The starting design is an antibody Fv that sits against a helix and neighbouring loops of a DksA C4-type domain-containing protein from Actinomycetota. All structures and binding outcomes here are computed predictions, not laboratory measurements.

Target: MEAARARSLLEAERAEIQSLLAELASVGGEDRDAERETGDKADSANPLSAEGVDDAVVESLRDRLTAIERAEKRLQDGIFGLSVRSRTPIPDERLEAMPTAELTVEEASEQP

Starting design: VH: EVTLKESGPALVKPTQTLTLTCTFSGFSLLEYGMAVGWIRQPPGKALEWLANIEWDDYKVYNPSLKNRLTISKDTSKNQVVLTMTNMDPVDTATYYCAREESIAFDVWGQGTMVTVSS VL: DIQMTQSPSSLSASVGDRVTITCLASEDIDKFVAWYQQKPGKAPKLLIYAASNLQSGVPSRFSGSGSGTDYTLTISSLQPEDFATYYCQQGLSWPLTFGGGTKVEIK

In silico complex, binder last:
Amino acid sequence: MEAARARSLLEAERAEIQSLLAELASVGGEDRDAERETGDKADSANPLSAEGVDDAVVESLRDRLTAIERAEKRLQDGIFGLSVRSRTPIPDERLEAMPTAELTVEEASEQP
Amino acid sequence: EVTLKESGPALVKPTQTLTLTCTFSGFSLLEYGMAVGWIRQPPGKALEWLANIEWDDYKVYNPSLKNRLTISKDTSKNQVVLTMTNMDPVDTATYYCAREESIAFDVWGQGTMVTVSS
Amino acid sequence: DIQMTQSPSSLSASVGDRVTITCLASEDIDKFVAWYQQKPGKAPKLLIYAASNLQSGVPSRFSGSGSGTDYTLTISSLQPEDFATYYCQQGLSWPLTFGGGTKVEIK
């Protein structure tokens, strides 16, 4: 895969994830501002902070962002698109669908 | 800050089994692409790779030692364990654990000296 | 197994010298080479990965080059803290293998 194409795919996915994280943070920030206007922090009735669901979504987005950062570093280092296990090329078709892939489809489906 | 530390016996008798524990911090072996390896160095000699364990529990052993080695991890404790059976005086070495980030061992433990003698 | 033949096994040099250490792989390793520095009683420290990438925190006087089977570590101006043993390592195929080491000593 051409480095420019790889960079474009990673930039697009990063932008999507950052937009989603910003949306979640904005809703949370609005909740905090509303709480301060009422003067009651302890009794925030904001259902958006419902435990587990929003936290799990944020963590999943942060994990995806970490994978993108790792892939960007691998691109800078000249090792993007190579399996971390076998050091063989990952097919471009797989990288188009998942630019953060670090295993071939065969390797990812193997039982340890 | 990423750190690793080896622990285990300093002295082992021939034929006994060696168990070494690598305790690490600053990363999780659940992180995609991460691995921990074991490398040994006999006094005054070169480094020899022993085994790796990867984030998805994939294990690979040096084939010259594969029947003697077992590697495992406990990701909740940030530990990797190496077991080596049938120890011999030629196995006397400093044993290191190290994190492998894709293609190189970027952070190493301080090493632990293991002497095998009667 | 891919054998890594490192040369020289030792060398003597003065502060300020340009030092070159070579590693010959028994087959093409496609730049999957790391270089480590080891001081007496200490663990190895990564200097260079993927043949030419400088590890974070490593001084820029260290550089790596090469392709195919032939790889080189260069220290452009040797400093007092650079007197150590240096190892190359291939990362292309299992088992991972190291060179025999190069001891750099004060002249």

Numbering runs sequentially along each chain. Acidic heavy-chain residues pair with target R70, R85 and R87, while the light chain meets target K73, D77, L82 and R87.

## Step 1

Heavy-chain G33 hydrogen-bonds through its backbone to target R70. How does G33->L fare against the starting design?

Result: It is predicted to fare better and becomes the working design. Leucine rests against target I79 and V84, probably burying nonpolar surface. The pose shifts, adding hydrogen bonds from heavy-chain Y32 to target R74 and E102.

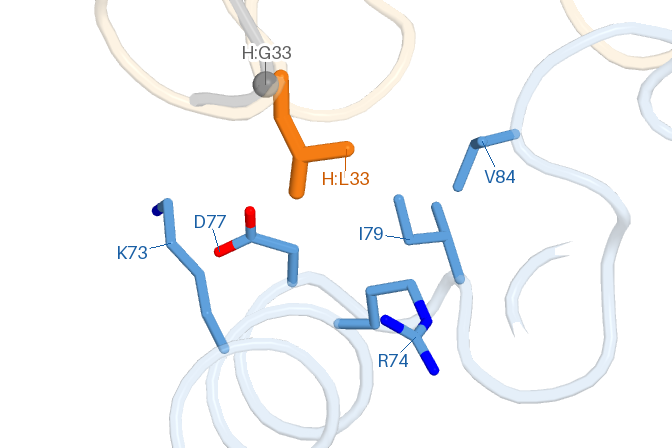
Heavy-chain G33->L, old residue gray and new orange, with target K73, R74, D77, I79 and V84 in blue. Throughout, dashed lines are the polar contacts of just the one model drawn; the text counts only contacts that most of the models share.

## Step 2

Heavy-chain Y32 now touches target R70 and hydrogen-bonds to R74 and E102. Would Y32->S be worth keeping?

Result: No, predicted binding declines. Serine only grazes target R70 and the pose shifts, suggesting it is too short to replace tyrosine.

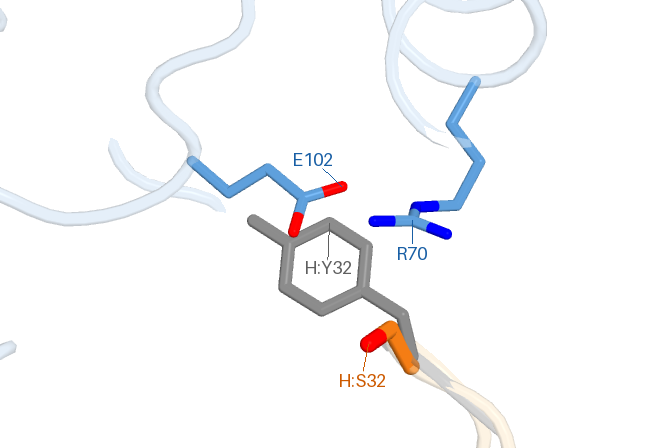
Heavy-chain Y32->S with target R70 and E102.

## Step 3

Heavy-chain I103 lies against target I79 and R87. What is the likely effect of I103->L?

Result: A predicted gain in binding, which is carried forward. Leucine touches the same residues, so the contacts do not explain the gain.

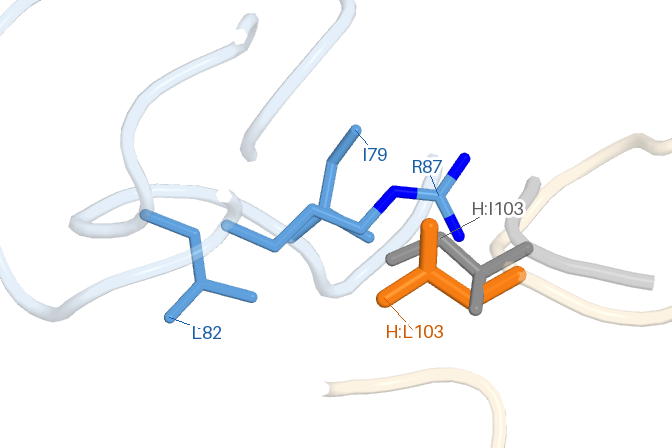
Heavy-chain I103->L with target I79, L82 and R87.

## Step 4

Light-chain F32 rests on target L82. Would F32->L loosen the grip?

Result: Yes, the modelled grip loosens greatly. Leucine touches target L82 and R87, but the pose shifts and heavy-chain Y32 loses its bond to target R74. The phenyl ring may help orient the antibody.

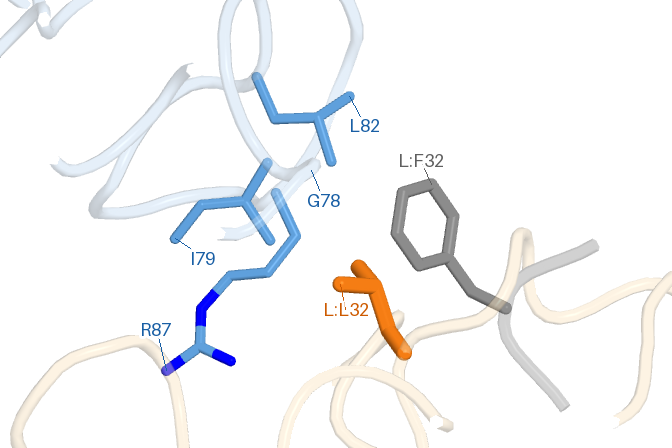
Light-chain F32->L with target G78, I79, L82 and R87.

## Step 5

Heavy-chain L103 contacts target I79 and R87. Does L103->F enhance affinity?

Result: No, predicted affinity is comparable, and leucine stays. Phenylalanine also reaches target L82, but light-chain L92 loses that contact, perhaps an even trade.

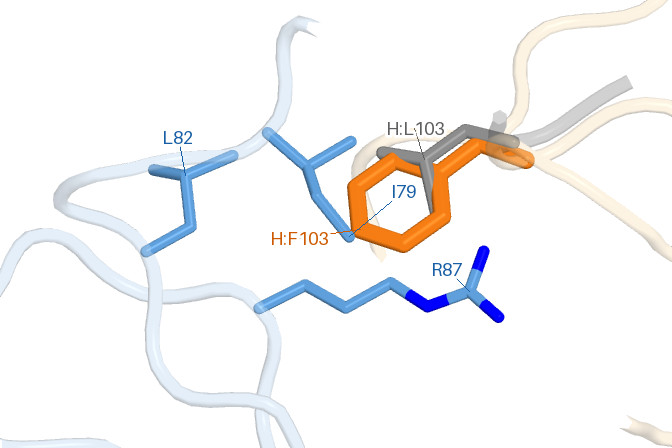
Heavy-chain L103->F with target I79, L82 and R87.

## Step 6

The backbone of light-chain G91 hydrogen-bonds to target R87. Is G91->D better, worse or a tie?

Result: Far worse, by prediction. Aspartate keeps the bond and adds a salt bridge to target R87, but heavy-chain E54 and L103 lose contact with that arginine. The new charge may disrupt its existing partnerships.

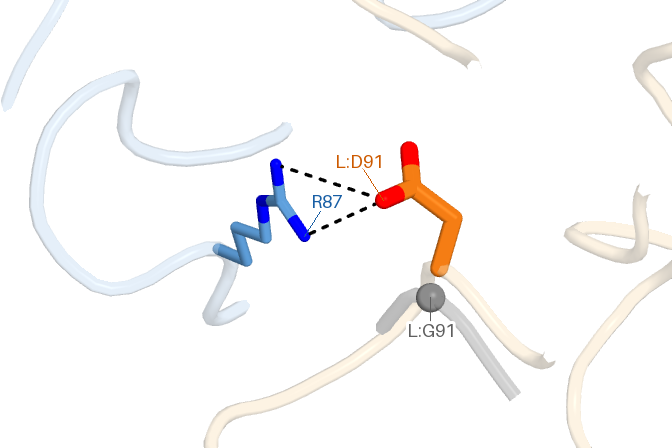
Light-chain G91->D with target R87.

## Step 7

Heavy-chain S102 hydrogen-bonds to the backbone of target D77. How does S102->N compare with the working design?

Result: It is predicted to fare far worse. No reliable pose emerges, so contacts cannot supply a reason.

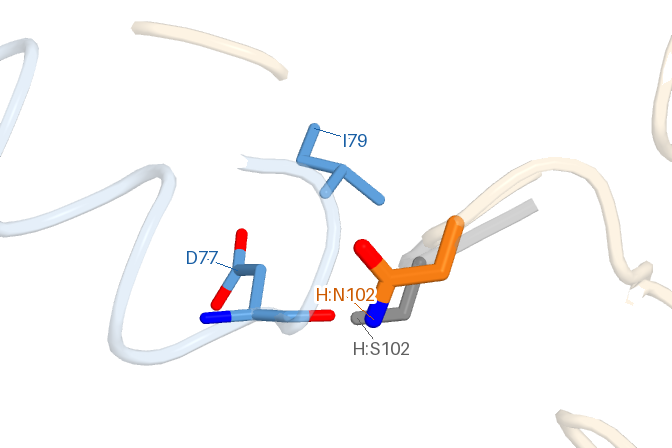
Heavy-chain S102->N overlaid on the earlier pose, with target D77 and I79.

## Step 8

Heavy-chain Y32 lies against target R70, K73, R74 and E102, hydrogen-bonding to the last two. Would Y32->F be worth adopting?

Result: No, computed binding declines. Phenylalanine keeps the packing but loses the hydrogen bonds, which suggests that the hydroxyl matters.

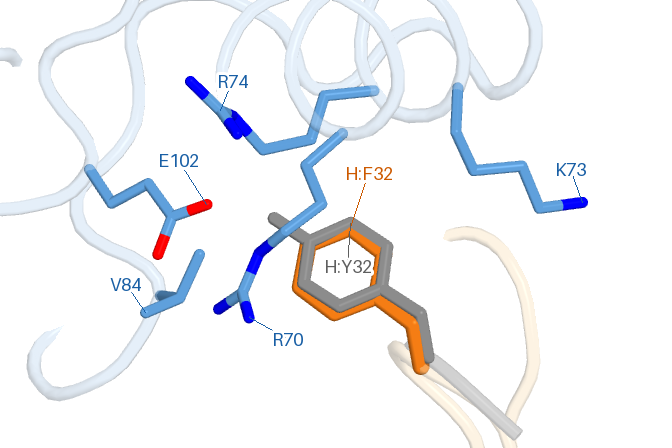
Heavy-chain Y32->F with target R70, K73, R74 and E102.

## Step 9

What is the likely effect of heavy-chain Y32->W, which enlarges the ring lying against target R70, K73, R74 and E102?

Result: A large predicted loss, with no dependable pose. The indole may fit poorly, and it lacks tyrosine's hydroxyl.

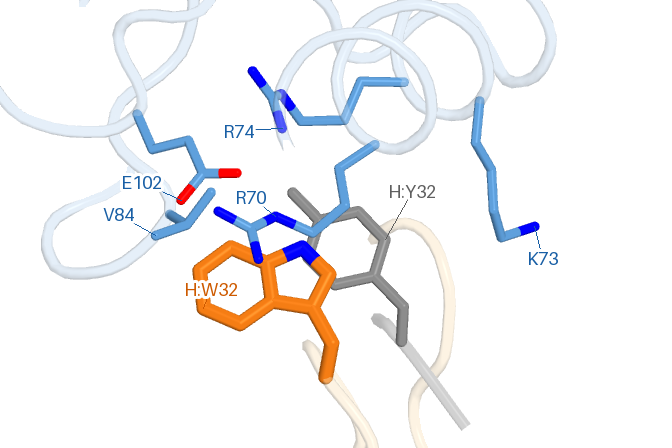
Heavy-chain Y32->W with target R70, K73, R74 and E102.

## Step 10

Heavy-chain Y32->T replaces the partner of target R74 and E102 with a short, branched alcohol. Would the design lose grip?

Result: Yes, its grip is expected to loosen sharply, and its placement is uncertain. Threonine's hydroxyl probably sits too near the backbone to reach those residues.

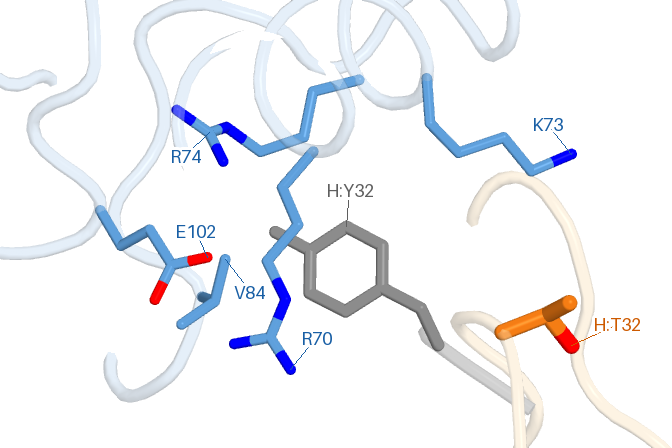
Heavy-chain Y32->T overlaid on the earlier pose, with target R70, K73, R74 and E102.

## Step 11

Heavy-chain E100 forms a salt bridge with target R87. Does E100->Y enhance affinity?

Result: No, predicted affinity is greatly diminished, and the complex cannot be placed reliably. Lost charge, added bulk or both may be responsible.

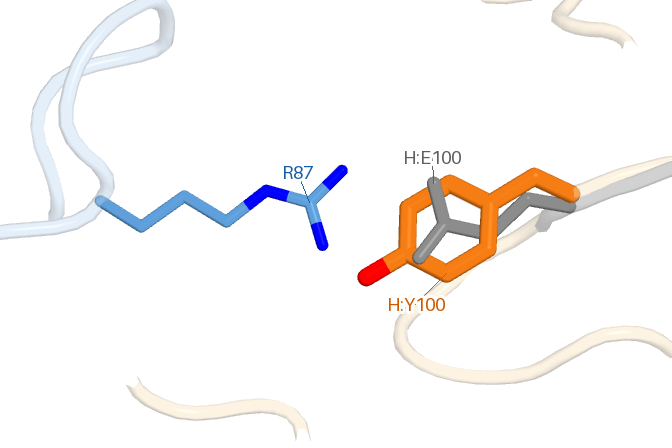
Heavy-chain E100->Y overlaid on the earlier pose, with target R87.

## Step 12

Light-chain G91->Y adds a ring where glycine's backbone bonds to target R87. Is this mutation better, worse or a tie?

Result: Far worse in the prediction. The backbone bond survives, but salt bridges from heavy-chain E54 to target R87 and heavy-chain D56 to target R85 disappear. As with aspartate, a side chain here seems to disturb its surroundings.

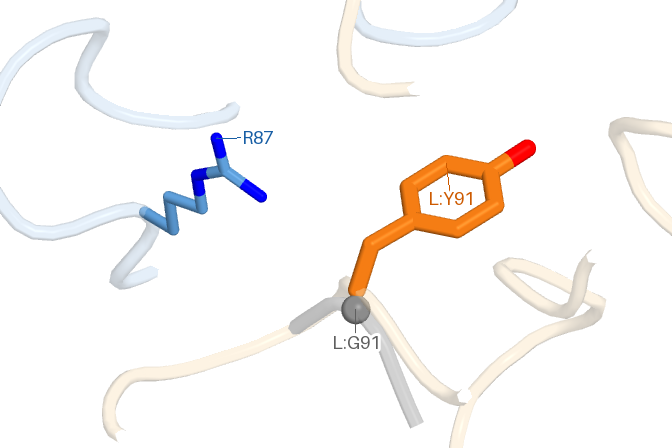
Light-chain G91->Y with target R87.

## Step 13

Heavy-chain Y58 leans on target R85. How does Y58->N fare?

Result: About equally in predicted binding, so tyrosine stays. Asparagine hydrogen-bonds to the backbone of target R85, while heavy-chain D56 loses its salt bridge to that residue. The changes may cancel.

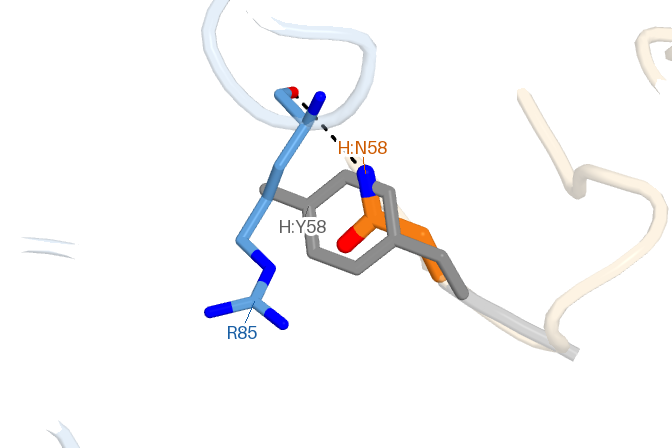
Heavy-chain Y58->N with target R85.

## Step 14

Heavy-chain S102 still bonds to the backbone of target D77. Would S102->K be worth keeping?

Result: Yes, predicted binding improves, and lysine joins the working design. It gives up the hydrogen bond and lies against target D77. Its length and positive charge, which serine and asparagine lack, may suit this acidic residue, although no salt bridge appears.

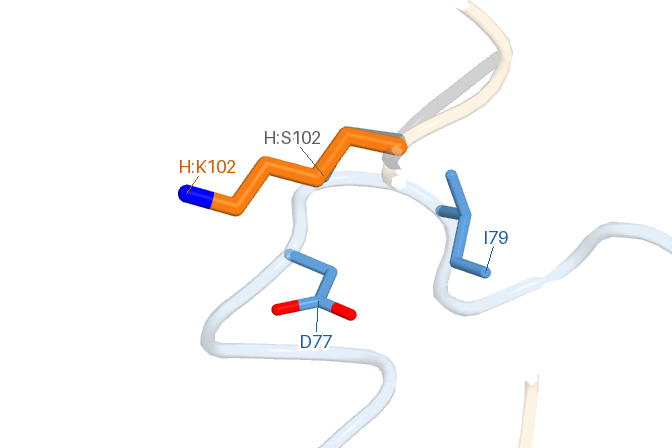
Heavy-chain S102->K with target D77 and I79.

## Step 15

Heavy-chain Y32 retains its contacts with target R70, K73, R74 and E102. What is the likely effect of Y32->V?

Result: A large loss in computed binding. Valine touches only target R70, while heavy-chain L33 picks up target K73 and R74. That packing apparently cannot replace the ring and its hydrogen bonds.

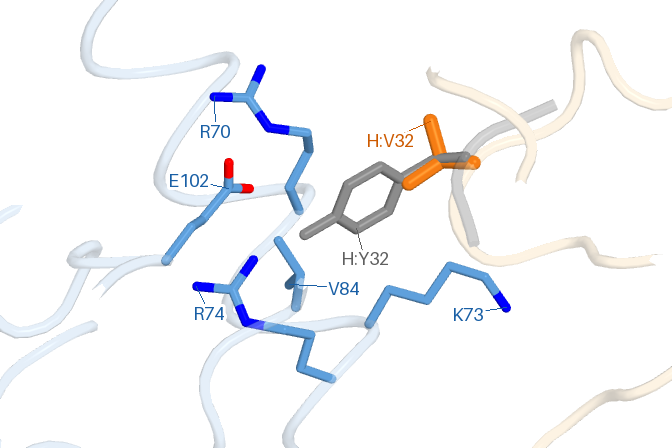
Heavy-chain Y32->V with target R70, K73, R74 and E102.

## Which design ranks highest?

The best design combines heavy-chain G33->L, I103->L and S102->K. It is predicted to bind far better than the start, with a confidently modelled interface.

Final design: VH: EVTLKESGPALVKPTQTLTLTCTFSGFSLLEYLMAVGWIRQPPGKALEWLANIEWDDYKVYNPSLKNRLTISKDTSKNQVVLTMTNMDPVDTATYYCAREEKLAFDVWGQGTMVTVSS VL: DIQMTQSPSSLSASVGDRVTITCLASEDIDKFVAWYQQKPGKAPKLLIYAASNLQSGVPSRFSGSGSGTDYTLTISSLQPEDFATYYCQQGLSWPLTFGGGTKVEIK

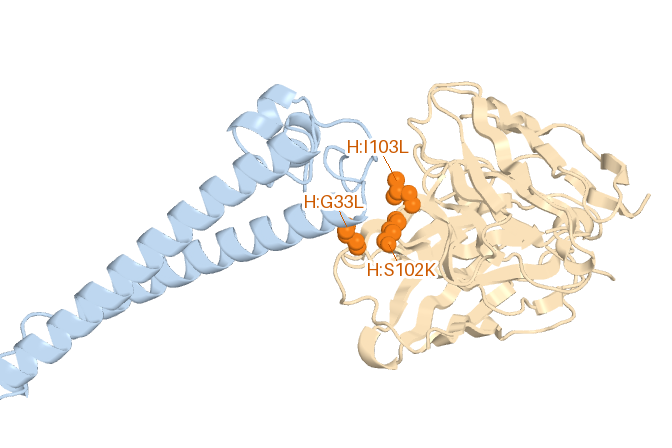
The final complex, target pale blue and binder pale orange, with side chains that differ from the start as orange spheres.

## What does this target want from a binder?

The predictions favor tyrosine at heavy-chain 32, combining a ring against the target helix with hydrogen bonds to target R74 and E102. For the nonpolar patch at target I79 and L82, they favor leucine at heavy-chain 33, leucine or phenylalanine at heavy-chain 103, and phenylalanine over leucine at light-chain 32. Beside target D77, lysine is preferred at heavy-chain 102.

They also favor holding target R87 with acidic heavy-chain E54 and E100 and the backbone of light-chain G91, though E54 itself is never varied. Near target R85, heavy-chain 58 accepts tyrosine or asparagine.

The predictions argue against shrinking or enlarging heavy-chain Y32 or removing its hydroxyl, and against tyrosine at heavy-chain 100 or asparagine at heavy-chain 102. At light-chain 91 they disfavor both tyrosine and aspartate, even though aspartate makes a new salt bridge.